# Mutating an antibody Fv against a Prevotella DUF3791 protein

The target is a DUF3791 domain-containing protein from an unclassified Prevotella.

Target sequence: MIVNKNQLGRTLLQRFVEDTKVDMQVAMRFFYNSDFYASLQEESVNEDLDMLYSQFLHEFECAIATS

Starting Fv, numbered sequentially along each chain: VH: QVQLQQSGAELVKPGASVKLSCKASGYTFTNREMQWVKQRPGQGLEWIGEIFPSEGVTNYNQKFKGKATLTVDTSSSTAYMQLSSLTSEDSAVYYCANMYDEFDYWGQGTTLTVSS VL: DVVMTQTPLSLPVSLGDQASISCRSSQSVQLAPSVHLLHWYLQKPGQSPKLLIYKASNRASGVPDRFSGSGSGTDFTLKISRVEAEDLGVYFCSQSLANPITFGGGTKLEIK

Co-folded model of the target and the binder:
């Protein structure tokens, strides 16, 4: 059960690391410095987790695709 | 405009502890990590560790575990680093910094002198 | 720890010269095919470090286009096409792929 923004963040990070195998410390730096995290609101804990994850993952995919 | 304002120079005796501060302004403090870096004259730069202010989670360079303790006060947008059991090897300039891609801002540095 | 080795340690130049600084890491700093977590800083006397280049080749905001970064894997280069007086100081590379974050030993760019 997700009850706050911090718990939501840890859930998204865990899923991200499991899916991508990015090292957790690198993932934490990306997540906590992301535009996604900056726009994340406390009420987001009640939103669709898959949608939120897709938004974060899109930001990461764009970042690693740039040249 | 982003600004990291560090506390003033410290002159302390061996064996003491000191707590350095870094006050952030110009951005939402809990949205960015805070990192700490040590610079001794002629010795280059050493990463001490980082703290994620929203959760207070820390990662330390193993070299500084037991020496440095990183904390934050989110209500005042201030990061702290406590250095314990000071020796002359701790004499240095200490920086707080955001160090992530283009979001890269450094405090002005705090000079710590450990002298008997 | 990832060791960052810079060469040269000191680089005397005349104004207007091209300058080239090398940074070699003891292991790869590549996160993805086009992403290397290798960064360049300039520290002028009495100042804190200032970011010049992030992710090997991206100029930070306000950095003149005479600065360019290149390289991949373990070998990276910072080039200054025409050195100006404001470019003098100590240059550091750093990597952020592996903990601890580590820095090169520095290259002092100075006038002959």
């Amino acid at each position: 059960m997700i009850v706050n923004k911090n718990q939501l963040g840890r859930t998204l990070l865990q899923r991200f690391v499991e899916d991508t195998k990015v090292d957790m410390q690198v993932a934490m730096r990306f997540f906590y410095n992301s535009d996604f995290y900056a726009s994340l609101q406390e009420e987001s804990v009640n939103e669709d987790l898959d949608m939120l994850y897709s938004q974060f993952l899109h930001e990461f995919e764009c970042a690693i695709a740039t040249s | 405009q982003v600004q990291l304002q560090q506390s003033g120079a410290e002159l302390v005796k061996p064996g003491a502890s000191v707590k350095l501060s870094c006050k952030a302004s110009g951005y939402t403090f809990t949205n960015r990590e805070m990192q700490w870096v040590k610079q001794r004259p002629g010795q280059g730069l050493e990463w001490i560790g980082e703290i994620f202010p929203s959760e207070g989670v820390t990662n330390y360079n193993q070299k500084f575990k037991g020496k440095a303790t990183l904390t934050v006060d989110t209500s005042s947008s201030t990061a702290y680093m406590q250095l314990s059991s000071l020796t002359s090897e701790d004499s240095a300039v200490y920086y707080c910094a955001n160090m992530y891609d283009e979001f890269d801002y450094w405090g002005q540095g705090t000079t710590l002198t450990v002298s008997s | 720890d990832v060791v960052m080795t810079q060469t040269p340690l000191s680089l005397p130049v005349s104004l207007g010269d091209q300058a080239s600084i090398s940074c070699r890491s003891s292991q790869s700093v590549q996160l993805a095919p086009s992403v290397h977590l290798l960064h360049w800083y300039l520290q002028k006397p009495g100042q804190s470090p200032k970011l010049l280049i992030y992710k090997a080749s991206n100029r930070a905001s306000g950095v003149p286009d005479r600065f360019s970064g290149s390289g991949s894997g373990t070998d990276f280069t910072l080039k200054i096409s025409r050195v100006e007086a404001e470019d003098l100081g100590v240059y550091f590379c750093s990597q952020s792929l592996a903990n601890p974050i580590t820095f090169g030993g520095g290259t002092k760019l100075e006038i002959k």

All structures and binding outcomes here were computed rather than measured.

## Round 1: light-chain L31→E and S96→R

The predicted effect of light-chain L31→E and S96→R on binding was strongly detrimental. L31 in CDR-L1 had grazed target V26 and I64, while the backbone of S96 in CDR-L3 had hydrogen-bonded to target R29. The variant could not be placed reliably. A carboxylate beside hydrophobic residues and an arginine beside another arginine were both plausible culprits.

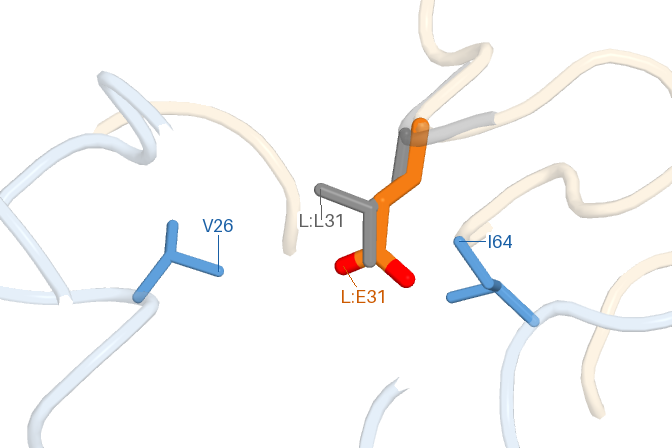
Light-chain L31→E near target V26 and I64, with the old side chain gray, the new one orange and target residues blue. Dashes in these pictures mark polar contacts in a single prediction; the text counts only contacts that most of the models share.

## Round 2: heavy-chain R32→K and E33→S

For heavy-chain R32→K with E33→S, the computed binding outlook was positive, and the pair became the current lead. In CDR-H1, K32 kept arginine's hydrogen bond to the backbone of target N33. S33 gave up glutamate's contact with target R29 but bonded to target N33 through both backbone and side chain. A small hydroxyl may suit that amide better, though neither mutation was tested alone.

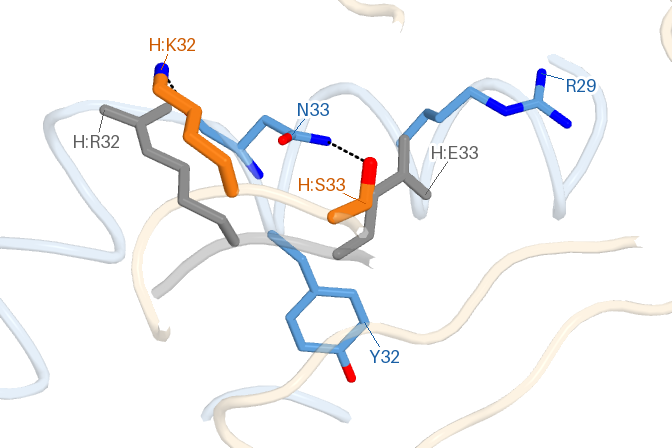
Heavy-chain R32→K and E33→S with target R29, Y32 and N33.

## Round 3: light-chain S34→N

The light-chain S34→N variant's engagement with the target was predicted to remain steady, and the current lead stayed. Serine at this CDR-L1 position had hydrogen-bonded to the backbone of target I64, whereas asparagine only brushed target A65, T66 and S67. That bond was apparently dispensable.

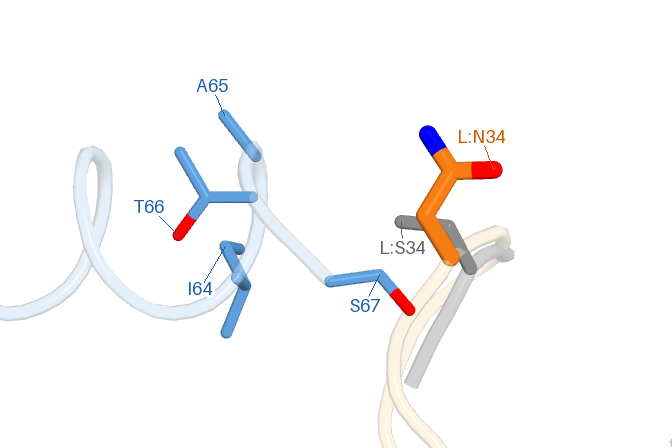
Light-chain S34→N beside target I64, A65, T66 and S67.

## Round 4: light-chain L31→F and N99→R

With light-chain L31→F and N99→R, predicted affinity fell far below the current lead's. L31 had rested against target I64, and N99 in CDR-L3 against target Q25. No trustworthy complex emerged, so contacts could not explain the loss. Phenylalanine may have been too bulky, or arginine repelled by nearby target R29.

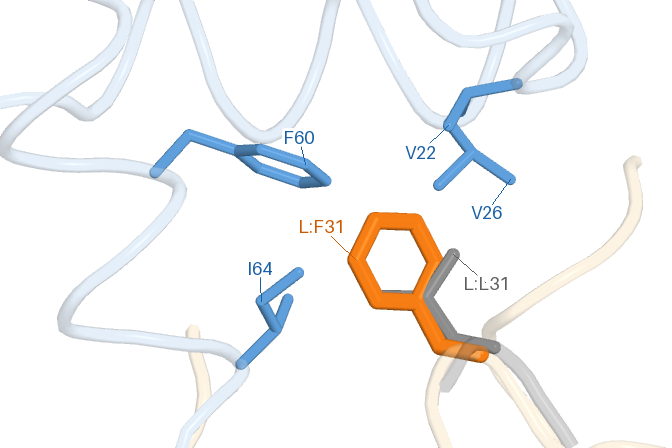
Light-chain L31→F laid onto the earlier design's pose, with target V22, V26, F60 and I64.

## Round 5: heavy-chain Y100→E and light-chain N99→E

Calculations indicated that heavy-chain Y100→E with light-chain N99→E strongly disfavored complex formation. Y100 in CDR-H3 had covered target R29, F30 and N33. Glutamate hydrogen-bonded to N33 but left the other two, while light-chain E99 still touched target Q25. The pose shifted, separating heavy-chain S54 from target Y37 and breaking heavy-chain K32's bond. A charge probably replaced the ring's nonpolar surface poorly.

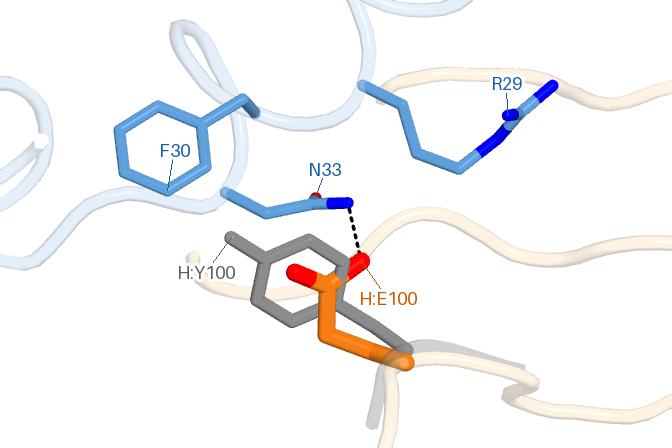
Heavy-chain Y100→E with target R29, F30 and N33.

## Round 6: heavy-chain F52→Q and light-chain L37→Y

For heavy-chain F52→Q with light-chain L37→Y, predicted binding was lower. F52 in CDR-H2 had lain across target M28, R29 and Y32, whereas glutamine met target Y32 and Y37. Light-chain L37 had skimmed target V26, and its replacement found no lasting partner. New hydrogen bonds elsewhere apparently failed to offset the lost nonpolar contact, which included heavy-chain Y100 leaving target F30.

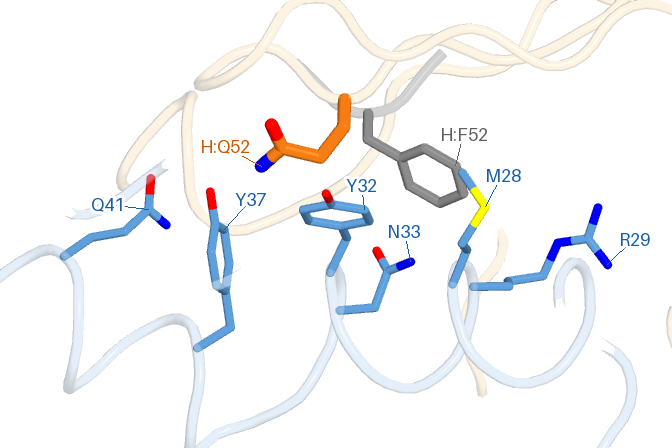
Heavy-chain F52→Q among target M28, R29, Y32 and Y37.

## Round 7: heavy-chain K32→Q and light-chain N99→E

The modelled effect of heavy-chain K32→Q with light-chain N99→E on binding was detrimental. Glutamine lost lysine's hydrogen bond to the backbone of target N33, and heavy-chain E55 lost its bond to target Y37. Light-chain E99 stayed against target Q25 but gained no salt bridge to target R29, so its charge may have been a cost without a return.

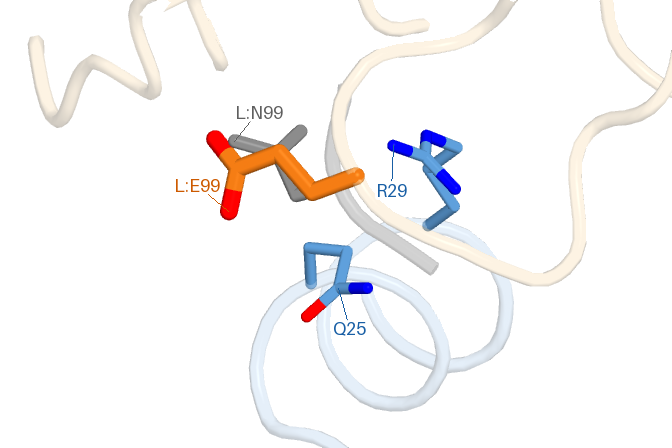
Light-chain N99→E near target Q25 and R29.

## Round 8: heavy-chain E50→P and light-chain L97→N

The computed binding outlook for heavy-chain E50→P with light-chain L97→N was strongly negative, and no dependable pose was found. E50 in CDR-H2 had formed a salt bridge with target R29, while L97 in CDR-L3 had only grazed target V26. Proline seemed the likelier cause, since it removes that charge and can distort the backbone.

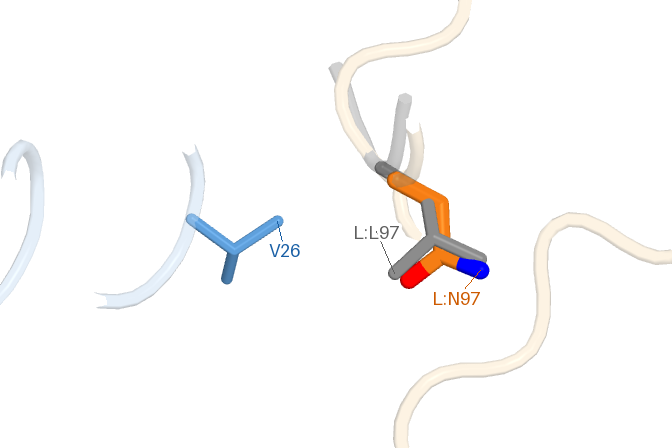
Light-chain L97→N next to target V26.

## Round 9: heavy-chain E55→D

The heavy-chain E55→D variant's engagement with the target was predicted to intensify, making it the current lead. Glutamate in CDR-H2 had touched target N6 and Y32 and hydrogen-bonded to target Y37. Aspartate both touched and bonded to target Y32, while light-chain N99 gained hydrogen bonds to target Q25 and R29. The shorter acid may have let the whole Fv settle better.

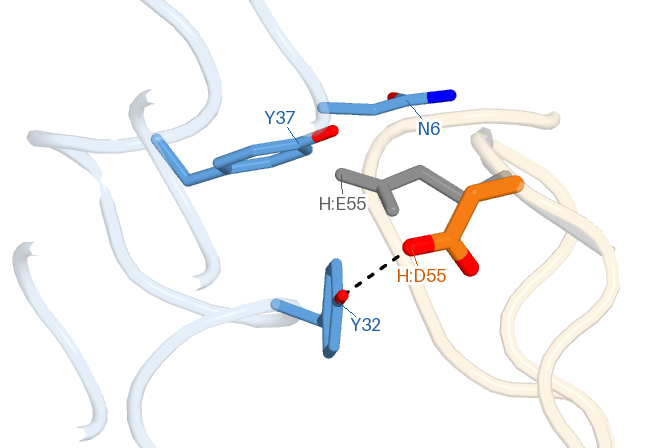
Heavy-chain E55→D with target N6, Y32 and Y37.

## Round 10: heavy-chain Y100→D and light-chain I101→L

With heavy-chain Y100→D and light-chain I101→L, predicted affinity diminished. Aspartate kept contact with target N33 but lost R29 and F30, while leucine in CDR-L3 met target R29 as isoleucine had. Heavy-chain D55 gained a salt bridge to target R10, but light-chain L31 left target I64. As in round 5, an acid at heavy-chain 100 was the natural suspect, though it was never isolated.

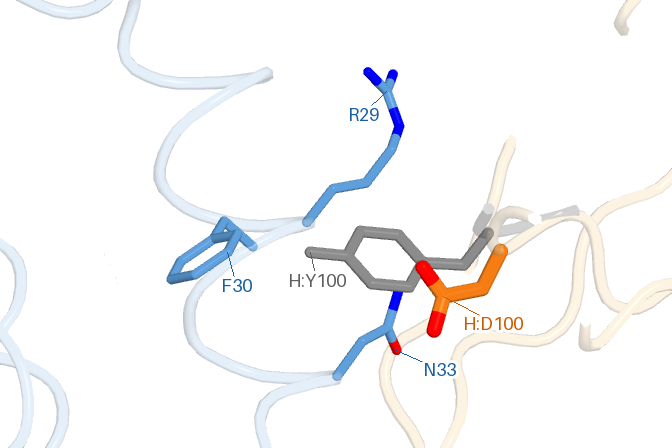
Heavy-chain Y100→D with target R29, F30 and N33.

## Round 11: heavy-chain N31→Y and F52→H

Calculations indicated that heavy-chain N31→Y with F52→H was neutral toward complex formation, so the current lead stayed. Y31 in CDR-H1 kept asparagine's contact with target A38, reached target Q41 and hydrogen-bonded to target E42. H52 held target Y32 but lost M28 and R29. Gains at the edge may have balanced losses at the center.

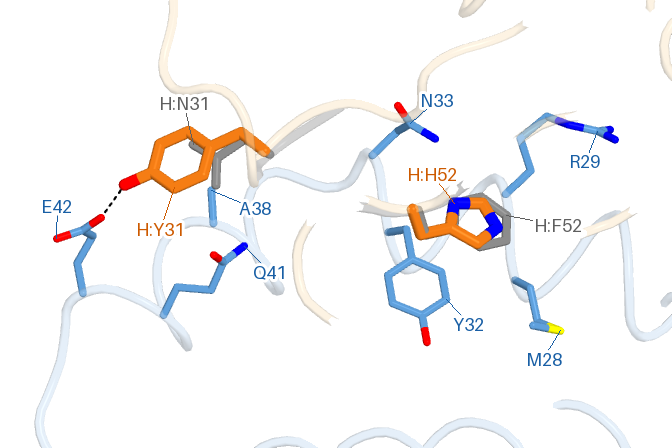
Heavy-chain N31→Y and F52→H with target M28, R29, Y32, A38, Q41 and E42.

## Round 12: heavy-chain K32→S

For heavy-chain K32→S, predicted binding was steady, and lysine was kept. Lysine had bonded to the backbone of target N33. Serine also hydrogen-bonded to that residue, while neighboring heavy-chain S33 let go of it. Position 32 therefore seemed not to need a positive charge.

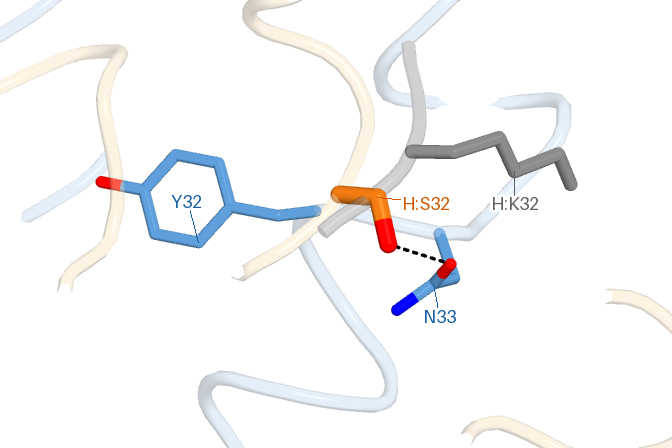
Heavy-chain K32→S beside target Y32 and N33.

## Round 13: heavy-chain Y100→L and light-chain S34→G

The predicted effect of heavy-chain Y100→L with light-chain S34→G on binding was favorable, and this became the current lead. Leucine kept target R29 and N33 but released F30, and glycine dropped serine's faint contact with the target's C-terminal end. Light-chain L31 now reached target F30 and F60, and light-chain L37 also met F30. This hydrophobic cluster apparently outweighed the hydrogen bonds that heavy-chain S54 and D55 lost. A smaller side chain, a more flexible loop or both could have allowed it.

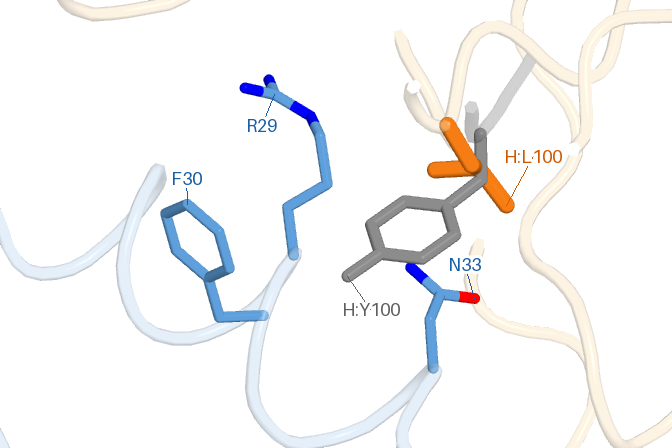
Heavy-chain Y100→L with target R29, F30 and N33.

## Round 14: heavy-chain S33→A and light-chain S96→T

The computed binding outlook for heavy-chain S33→A with light-chain S96→T was strongly negative. Alanine's backbone still bonded to target N33, but the hydroxyl's bond was gone. Light-chain T96 gained a backbone hydrogen bond to target R29, which serine had only brushed. However, light-chain L31 left target F60, L37 left target F30, and K55 lost its bond to target A63. Either the missing hydroxyl or the added methyl could have unsettled this region.

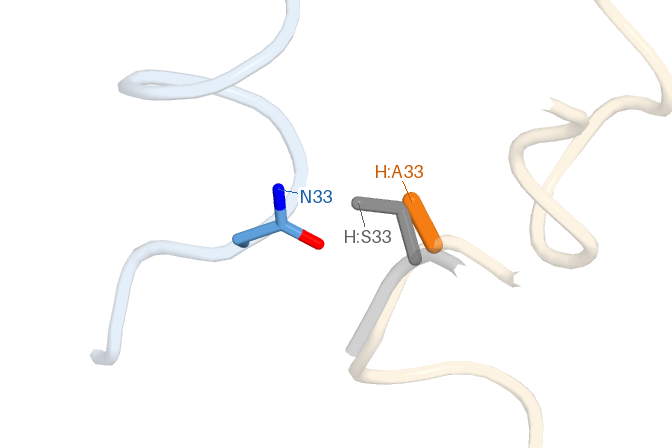
Heavy-chain S33→A beside target N33.

## Round 15: heavy-chain V57→F and light-chain K55→Y

With heavy-chain V57→F and light-chain K55→Y, engagement was predicted to remain steady, so neither was kept. Phenylalanine in CDR-H2 extended valine's contact with target M28 to Y32. Tyrosine in CDR-L2 traded lysine's hydrogen bond to the backbone of target A63 for contact with target I64. The extra aromatic surface brought no evident net gain.

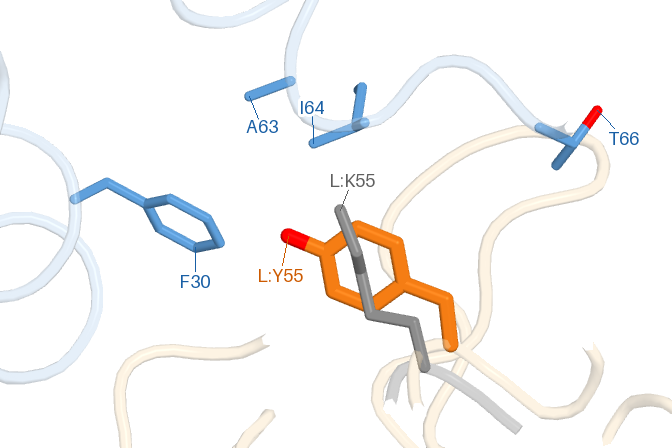
Light-chain K55→Y near target F30, A63, I64 and T66.

## The resulting design

The best design came from round 13 and carried heavy-chain R32→K, E33→S, E55→D and Y100→L, plus light-chain S34→G. Its modelled interface was confident, and its predicted binding was far better than the starting Fv's.

Final sequence: VH: QVQLQQSGAELVKPGASVKLSCKASGYTFTNKSMQWVKQRPGQGLEWIGEIFPSDGVTNYNQKFKGKATLTVDTSSSTAYMQLSSLTSEDSAVYYCANMLDEFDYWGQGTTLTVSS VL: DVVMTQTPLSLPVSLGDQASISCRSSQSVQLAPGVHLLHWYLQKPGQSPKLLIYKASNRASGVPDRFSGSGSGTDFTLKISRVEAEDLGVYFCSQSLANPITFGGGTKLEIK

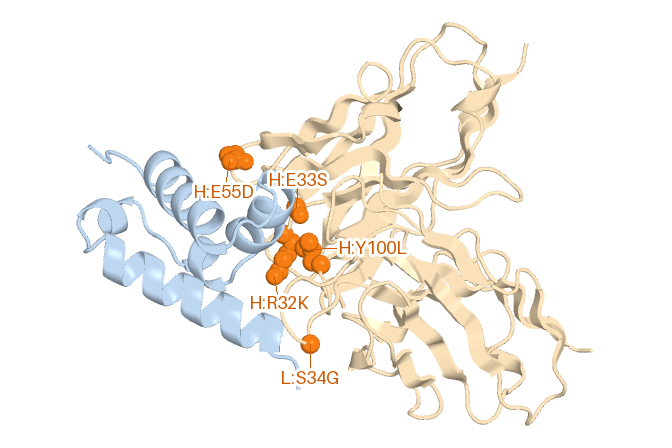
The final complex, with the target pale blue, the binder pale orange and side chains that differ from the start as orange spheres.

## What this target wants

The predictions favored surrounding the helix that carries target R29. That arginine took a salt bridge from heavy-chain E50, a hydrogen bond from light-chain N99, and nonpolar contact from heavy-chain F52, heavy-chain L100 and light-chain I101. Target N33 suited hydrogen-bonding partners, with lysine or serine at heavy-chain 32 and serine at 33. Aspartate was preferred over glutamate at heavy-chain 55.

Target F30, F60 and I64 suited aliphatic side chains, supplied by light-chain L31, V35 and L37, while heavy-chain F52 and V57 covered target M28. Light-chain 34 needed no lasting contact.

The models argued against acids at heavy-chain 100, charges at light-chain 99, losing heavy-chain E50, and replacing light-chain L31 or S96 with charged or larger residues. Those warnings all came from paired mutations, so the blame on any one position remains an inference.